A nanobody against the 6-Cys domain of Plasmodium berghei P47

The surface covered by this nanobody lay on the 6-Cys domain of P47, a female gametocyte surface protein of Plasmodium berghei. It comprised a tyrosine-rich strand with backbone available for hydrogen bonding, a patch of histidine and lysine side chains, and a flank where hydrophobic and charged residues mingled. All structures and binding outcomes described here were computed rather than measured.

Target sequence: NIDGCDFTVPKGKGLYKNGFALSEINNDEEICTVHIGRGQNSNAAGLKCPYNLTPAHCFKHVLYEKKYKNGNNVFQTFLLDDVLRTVDIEYYYNAKLSAHIVGIPTIPEKSETVRCVCEHDGKKGIMELKISSSKN

Starting nanobody sequence: EVQLVESGGGLVQPGGSLTLSCAASGSISSFDFIAWYRQAPGKKRELVAGIFSDGSTVYMDSVKGRFTISRDNAKNSVYLQMNSLRAEDTAVYYCAAFIIEGPVRDYWGQGTLVTVSS

A model of the two together, with the target as the first chain:
């Protein structure tokens, strides 16, 4: 299995290595963290969310922290291409499976963290995609 | 290949209004999502407003209540009505359209400049 978050099935059972059924979480939300990039097992990640997905076209669009000088940072929707700035990013969507895949053949010079949120019945699964660069 | 052409940009005073238009060379009914983005110098391009194939819309927080996205399938056009404009709205505005089926495909206009200045 590739790394990724499947929010439809119990942990360890899904299309991707990570994730959890949204009905399993105790709080209103829980984070599914996936690491890709240099030094990681993969340059690709998946997300399965047949529910409300924000942004709807993750990974082409992602939530990314926009930093303000007053310290009131907010997440807004950006193109992942623009966040990473260096890339031939490959995006794929399988509508039958509600499965999204991103491939990042060229790892960026700076590490970045982006999010997509899967919501159903008041519960949120937050996919946090950490894209690691080497600091050598 | 679908071409998108923006128009309607210009210079406007704070508090003023502009309507941006995005004309497509083909049918817009086949796109899953059509949206306006903006980019100020030195900034990342950000989503301003979008309209889905089912007619639902999304807006960035800072433009809610001031901007309205709409579409006219018969004219193959998408519009952004911008009211109560502020200096922070100054940017090049781009129209983009997306097809989400297997490999994701996106089509972009050339951009139209909006300057909000007294």
């Amino acid at each position: 299995n590739i790394d990724g978050c499947d929010f439809t099935v119990p942990k360890g059972k899904g299309l991707y290595k990570n994730g959890f059924a949204l009905s399993e979480i105790n709080n209103d939300e829980e984070i599914c963290t996936v690491h890709i990039g240099r030094g990681q097992n993969s340059n690709a990640a998946g997300l399965k969310c047949p529910y409300n997905l924000t942004p709807a076209h993750c990974f082409k669009h992602v939530l990314y922290e926009k930093k303000y000088k007053n310290g009131n940072n907010v997440f807004q929707t950006f193109l992942l291409d623009d966040v990473l700035r260096t890339v031939d990013i490959e995006y794929y969507y399988n509508a039958k499976l509600s499965a999204h895949i991103v491939g990042i053949p060229t790892i960026p010079e700076k590490s970045e963290t982006v999010r997509c949120v899967c919501e159903h019945d008041g519960k949120k699964g937050i996919m946090e995609l950490k894209i690691s660069s080497s600091k050598n | 290949e679908v071409q998108l052409v923006e128009s309607g940009g210009g210079l406007v005073q704070p508090g003023g209004s502009l309507t941006l238009s995005c004309a497509a060379s083909g049918s817009i009914s086949s796109f899953d999502f059509i949206a306006w983005y903006r980019q100020a110098p030195g900034k990342k391009r950000e989503l301003v407003a979008g309209i889905f194939s089912d007619g639902s819309t999304v807006y960035m927080d800072s433009v809610k209540g001031r901007f309205t996205i709409s579409r006219d399938n018969a004219k193959n056009s998408v519009y952004l009505q911008m009211n109560s404009l502020r200096a922070e709205d100054t940017a090049v505005y781009y129209c983009a359209a997306f097809i989400i089926e297997g490999p994701v495909r996106d089509y972009w206009g050339q951009g139209t400049l909006v300057t909000v200045s007294s």

Residues are numbered sequentially along each chain, not by an antibody convention. In the starting model, the binder's third complementarity-determining loop, CDR3, ran beside the target strand from Tyr91 to Tyr93. The target's His57, Lys60 and His61 formed a patch met by Phe33 of CDR1, Phe52 of CDR2, and Phe98, Ile100, Val104 and Asp106 of CDR3.

The binder's framework also took part. Its Tyr37 hydrogen-bonded to target His61 and, with Trp108, lay against target Leu79, while its residues Lys44 to Leu47 covered the flank around target Thr77, Phe78 and Asp82. Each round tested an edit against the working design, meaning the best sequence up to that point.

Round 1. The call for G102Y, in CDR3, was that predicted binding fell sharply. Binder Gly102 had made a main-chain hydrogen bond with the backbone of target Tyr93. With tyrosine in its place, the binder could not be positioned reliably, so no new contacts could be read. Glycine permits close approach and backbone angles that other residues adopt with difficulty, and either property may have mattered beside this strand. The starting sequence remained the working design.

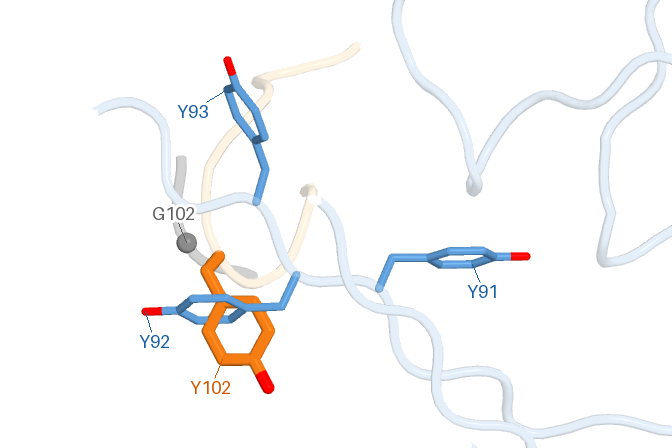
G102Y is shown laid onto the earlier design's pose near target Tyr91, Tyr92 and Tyr93, with the old residue in gray, the new side chain in orange and the target's residues in blue. Throughout, dashed lines are the polar contacts of just the one model drawn; the text goes by what most predictions agree on, which may be fewer bonds.

Round 2. With F98E present in CDR3, the binder's hold on the target was predicted to loosen. The ring of binder Phe98 had rested against target Lys60, His61 and Leu79, and the glutamate variant gave no trustworthy model of the complex. Although a nearby lysine might seem to invite an acid, much of a lysine side chain is hydrocarbon. The ring probably supplied a broad nonpolar surface that a carboxylate, which is costly to remove from water, could not replace. Phe98 was kept.

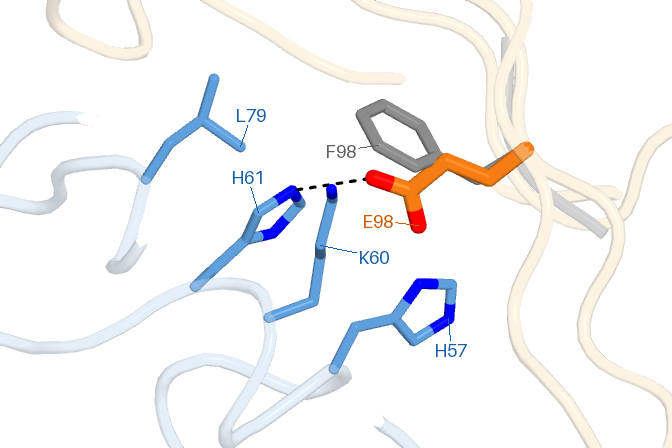
F98E is shown with target His57, Lys60, His61 and Leu79.

Round 3. In this binder, the CDR3 edit P103K boosted predicted binding. Lysine lay against target Tyr92, as proline had. Elsewhere, binder Glu101 gained a hydrogen bond to the backbone of target Ala95 and binder Lys44 came against target Asp82, while binder Val104 lost contact with target Lys60. The methylene chain of lysine can lie along an aromatic ring, and releasing proline's constraint may have let the loop settle more favorably. P103K entered the working design.

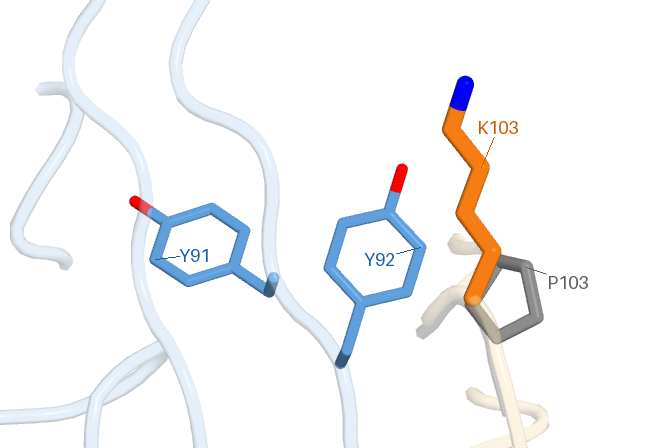
P103K is shown beside target Tyr91 and Tyr92.

Round 4. For G102V, in CDR3, the computed verdict was that binding went down. Valine preserved the backbone hydrogen bond with target Tyr93, but the recently gained contacts, binder Glu101 with target Ala95 and binder Lys44 with target Asp82, disappeared. A side chain here apparently disturbed the seating of the binder even while the local bond survived. The edit was set aside.

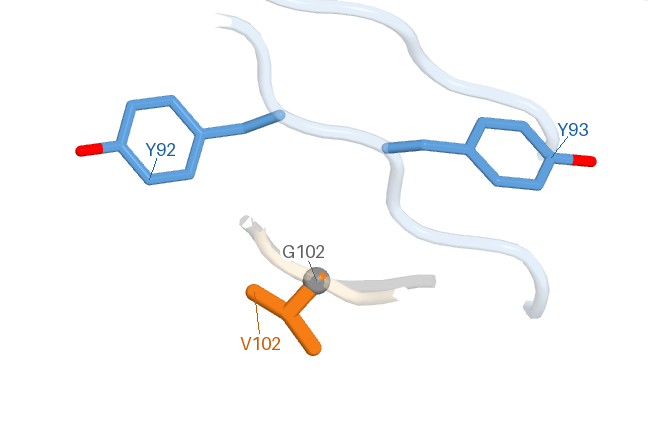
G102V is shown next to target Tyr92 and Tyr93.

Round 5. With G102S at the same position, the modelled hold loosened greatly. Serine likewise kept the backbone bond with target Tyr93 and forfeited the same contacts of binder Glu101 and Lys44. Since small, branched and aromatic replacements had all fared worse, the likely requirement was glycine itself, with its conformational freedom and lack of a side chain. The contacts did not explain why serine cost more than valine. Gly102 stayed.

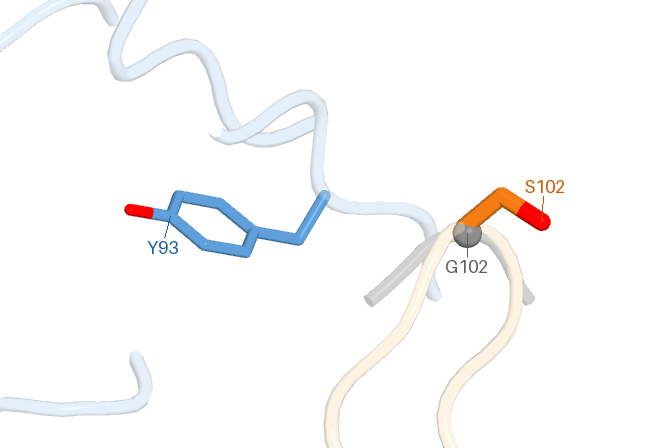
G102S is shown with target Tyr93.

Round 6. The CDR3 edit K103G greatly reduced predicted binding. It removed the side chain that had leaned on target Tyr92, and no dependable arrangement of the complex emerged. Proline and lysine had both offered hydrocarbon to that ring. Glycine offered no such surface and, following Gly102, may also have made the loop too flexible. The working design retained Lys103.

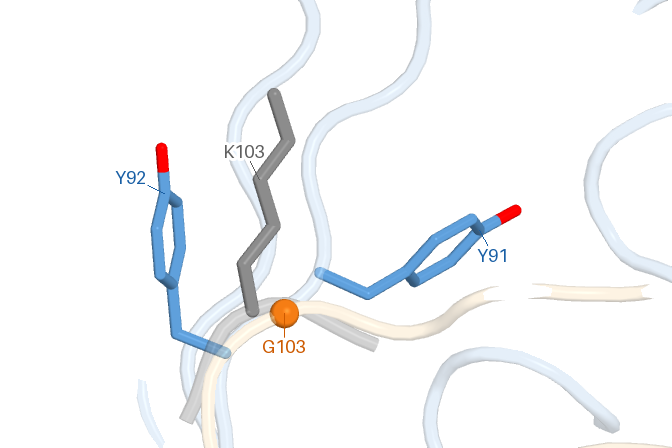
K103G is shown alongside target Tyr91 and Tyr92.

Round 7. The prediction for F33I, in CDR1, was that binding went down. Binder Phe33 had spanned target His57 and His61, whereas isoleucine reached only His57. Hydrophobic character alone seemed insufficient, probably because a shorter, branched side chain lacked the reach and flat face of the ring. Phe33 was retained.

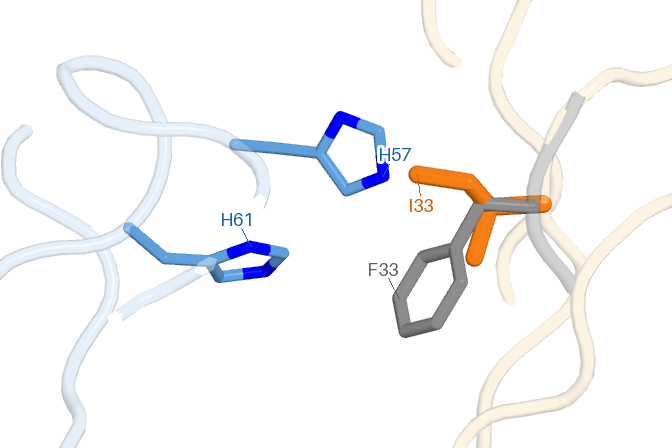
F33I is shown with target His57 and His61.

Round 8. Once V104R was present in CDR3, the binder's hold was expected to loosen greatly. Arginine preserved valine's backbone hydrogen bond and side-chain contact with target Tyr91. It also added hydrogen bonds to target His100 and to the backbone of target His57 and Cys58, so the contacts alone did not account for the loss. One possibility was that fitting a large cation near target Lys60 cost more in lost hydration and repulsion than the new bonds repaid. Val104 stayed in place.

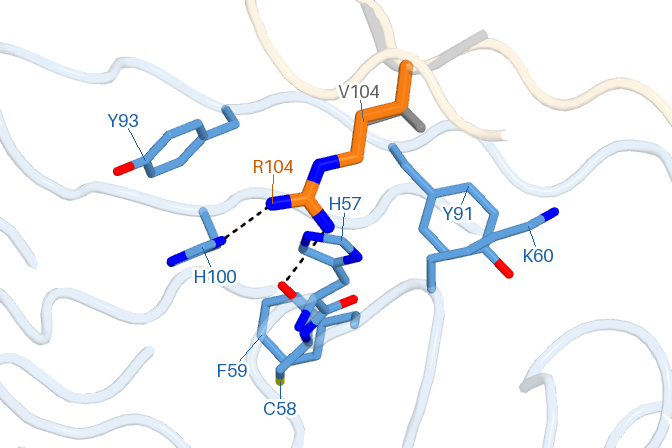
V104R is shown among target His57, Cys58, Phe59, Lys60, Tyr91, Tyr93 and His100.

Round 9. In this binder, D106I in CDR3 reduced computed binding. Binder Asp106 had formed a salt bridge with target Lys60. Isoleucine still touched the lysine but could not pair with its charge, and binder Arg45 also lost its close packing against target Asp82. Together with round 2, this suggested that Lys60 was best served by a nonpolar partner at binder position 98 and an acidic one at 106. The edit was not carried forward.

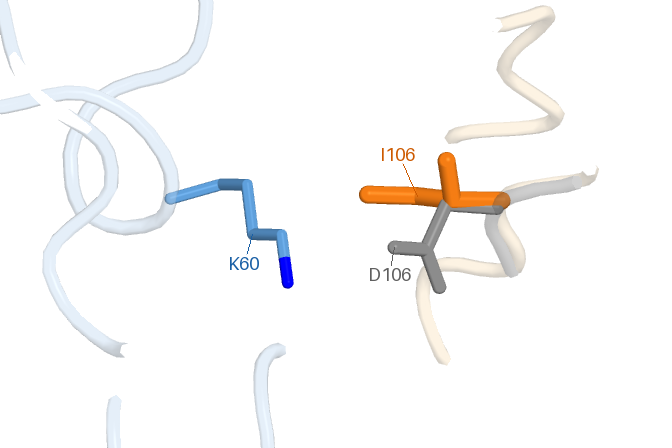
D106I is shown beside target Lys60.

Round 10. The call for I100F, in CDR3, was that predicted binding went up. Isoleucine had contacted target His57 and Tyr93, while phenylalanine in this model contacted only His57, and binder Phe33 lost its own contact with that histidine. The gain was therefore not evident from the contacts. An aromatic ring may simply have matched the flat imidazole of His57 better than a branched aliphatic group did. I100F joined P103K in the working design.

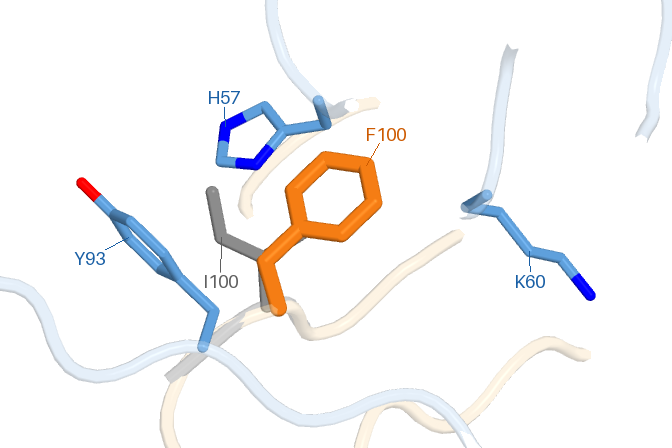
I100F is shown with target His57, Lys60 and Tyr93.

Round 11. With F52E present in CDR2, the binder's hold was predicted to tighten. Binder Phe52 had only grazed target Ala56 and His57, whereas glutamate both lay against His57 and hydrogen-bonded to it. Binder Phe33 regained its contact with His57, and binder Asp106 lost its packing against target Lys60 while keeping the salt bridge. The benefit plausibly came from exchanging an underused hydrophobic ring for a hydrogen-bond acceptor suited to histidine. F52E was added to the working design.

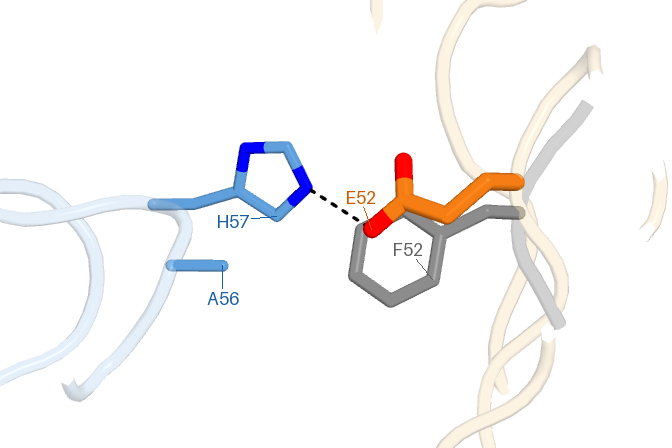
F52E is shown near target Ala56 and His57.

Round 12. The CDR3 edit F100Q reduced modelled binding. In the working design, binder Phe100 now rested against both His57 and Lys60 of the target. Glutamine stayed against His57 and hydrogen-bonded to it, but no longer met Lys60. A new backbone hydrogen bond from binder Arg45 to target Asp82 and a contact between binder Val104 and target Tyr92 did not compensate. Phenylalanine had now outperformed an aliphatic and a polar residue, which pointed to a preference for the ring, and it was kept.

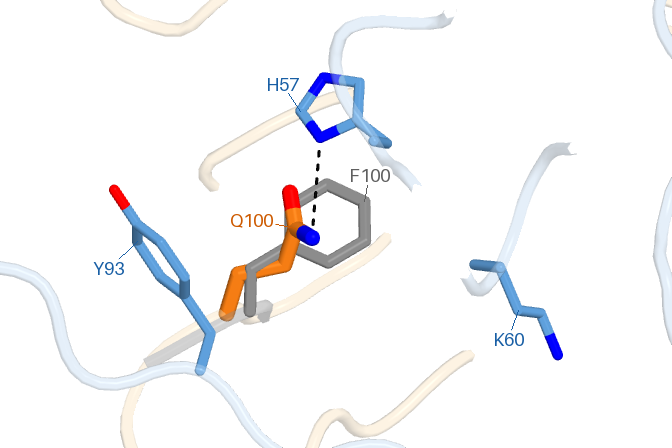
F100Q is shown alongside target His57, Lys60 and Tyr93.

Round 13. For K103L, in CDR3, predicted binding was essentially flat. Leucine met target Tyr92 just as lysine had, so the positive charge appeared dispensable. The variants at this position fitted a common reading, in which Tyr92 favored a side chain with hydrocarbon surface, preferably without proline's backbone restriction. Lys103 remained in the working design.

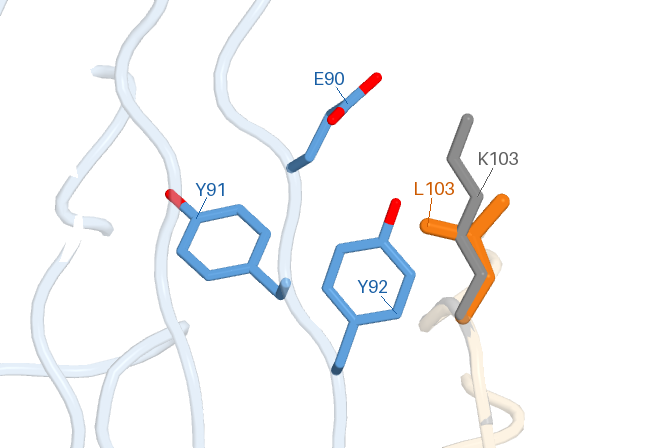
K103L is shown with target Glu90, Tyr91 and Tyr92.

Round 14. With E101A present in CDR3, the computed hold stayed about the same. Alanine gave up glutamate's hydrogen bond to the backbone of target Ala95 and only brushed target Tyr93, while binder Val104 gained a contact with target Tyr92. The lost bond seemed to be worth little, perhaps because water could satisfy the same groups. This also cast doubt on that bond as the source of the gain in round 3. The working design was unchanged.

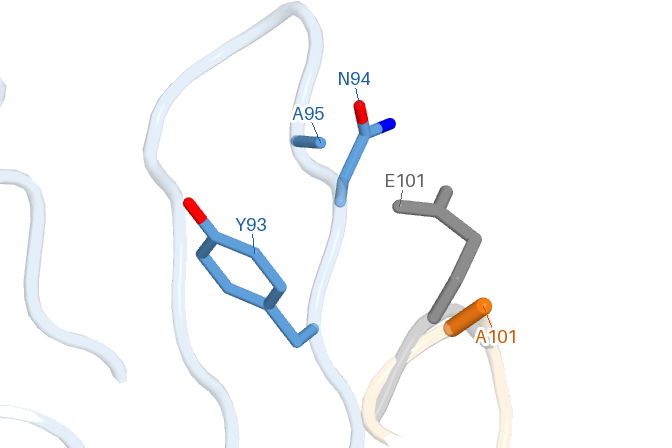
E101A is shown near target Tyr93, Asn94 and Ala95.

Round 15. In this binder, E101Q did not appreciably alter predicted binding. Glutamine also lacked the bond to target Ala95 and made only glancing contact with target Tyr93, this time with no gain elsewhere. Neither charge nor side-chain length appeared to matter much at this CDR3 position. Glu101 was left in place.

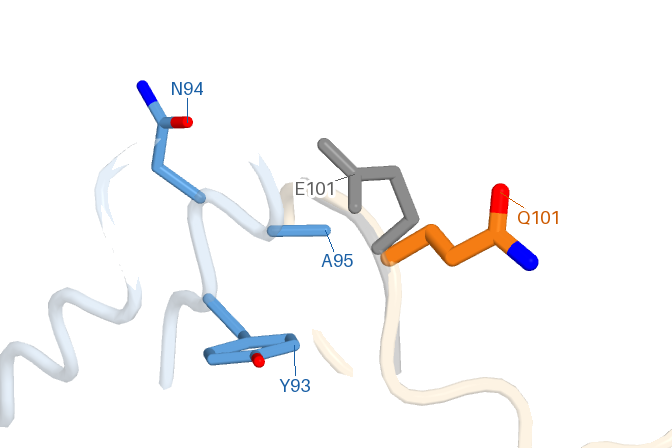
E101Q is shown beside target Tyr93, Asn94 and Ala95.

The best design overall was F52E/I100F/P103K. It was predicted to bind far better than the starting nanobody, and its interface was modelled with confidence.

Final sequence: EVQLVESGGGLVQPGGSLTLSCAASGSISSFDFIAWYRQAPGKKRELVAGIESDGSTVYMDSVKGRFTISRDNAKNSVYLQMNSLRAEDTAVYYCAAFIFEGKVRDYWGQGTLVTVSS

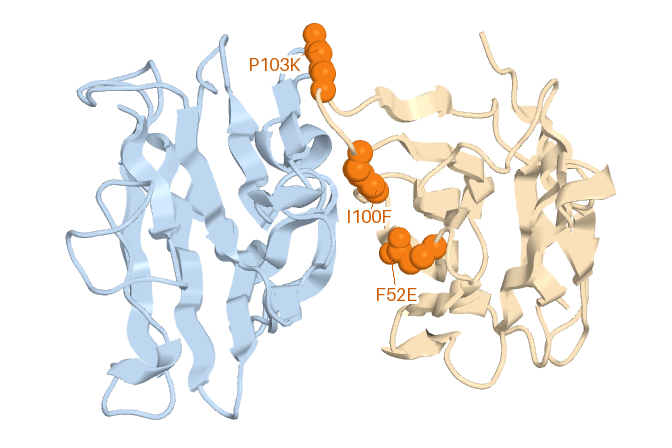
The whole final complex is shown with the target in pale blue, the binder in pale orange and the side chains of F52E/I100F/P103K as orange spheres.

Along the target strand from Tyr91 to Tyr93, the predictions favored a CDR3 that paired backbone to backbone through binder positions 102 and 104. Glycine was preferred at 102 over every replacement tried, and compact valine at 104 was much preferred to arginine. Between them, position 103 did best with a side chain that could lie on target Tyr92, lysine and leucine serving about equally. Position 101 accepted glutamate, alanine or glutamine.

Around target His57, Lys60 and His61, the predictions favored aromatic rings at binder positions 33, 98 and 100, together with a glutamate at 52 to hydrogen-bond with His57 and an aspartate at 106 to pair with Lys60. The binder's framework residues Tyr37, Lys44, Arg45 and Trp108 completed the modelled interface over target His61, Phe78, Leu79 and Asp82, although no edit tested their preferences.

The changes to avoid, on these predictions, were adding a side chain at binder position 102, removing the one at 103, placing a long cation at 104, giving up the acid at 106, and trading the rings at 33, 98 or 100 for smaller or polar groups. Additional hydrogen bonds were an unreliable guide: a polar side chain improved predicted binding where it replaced a ring that scarcely reached the target, and weakened it where the ring had been well seated.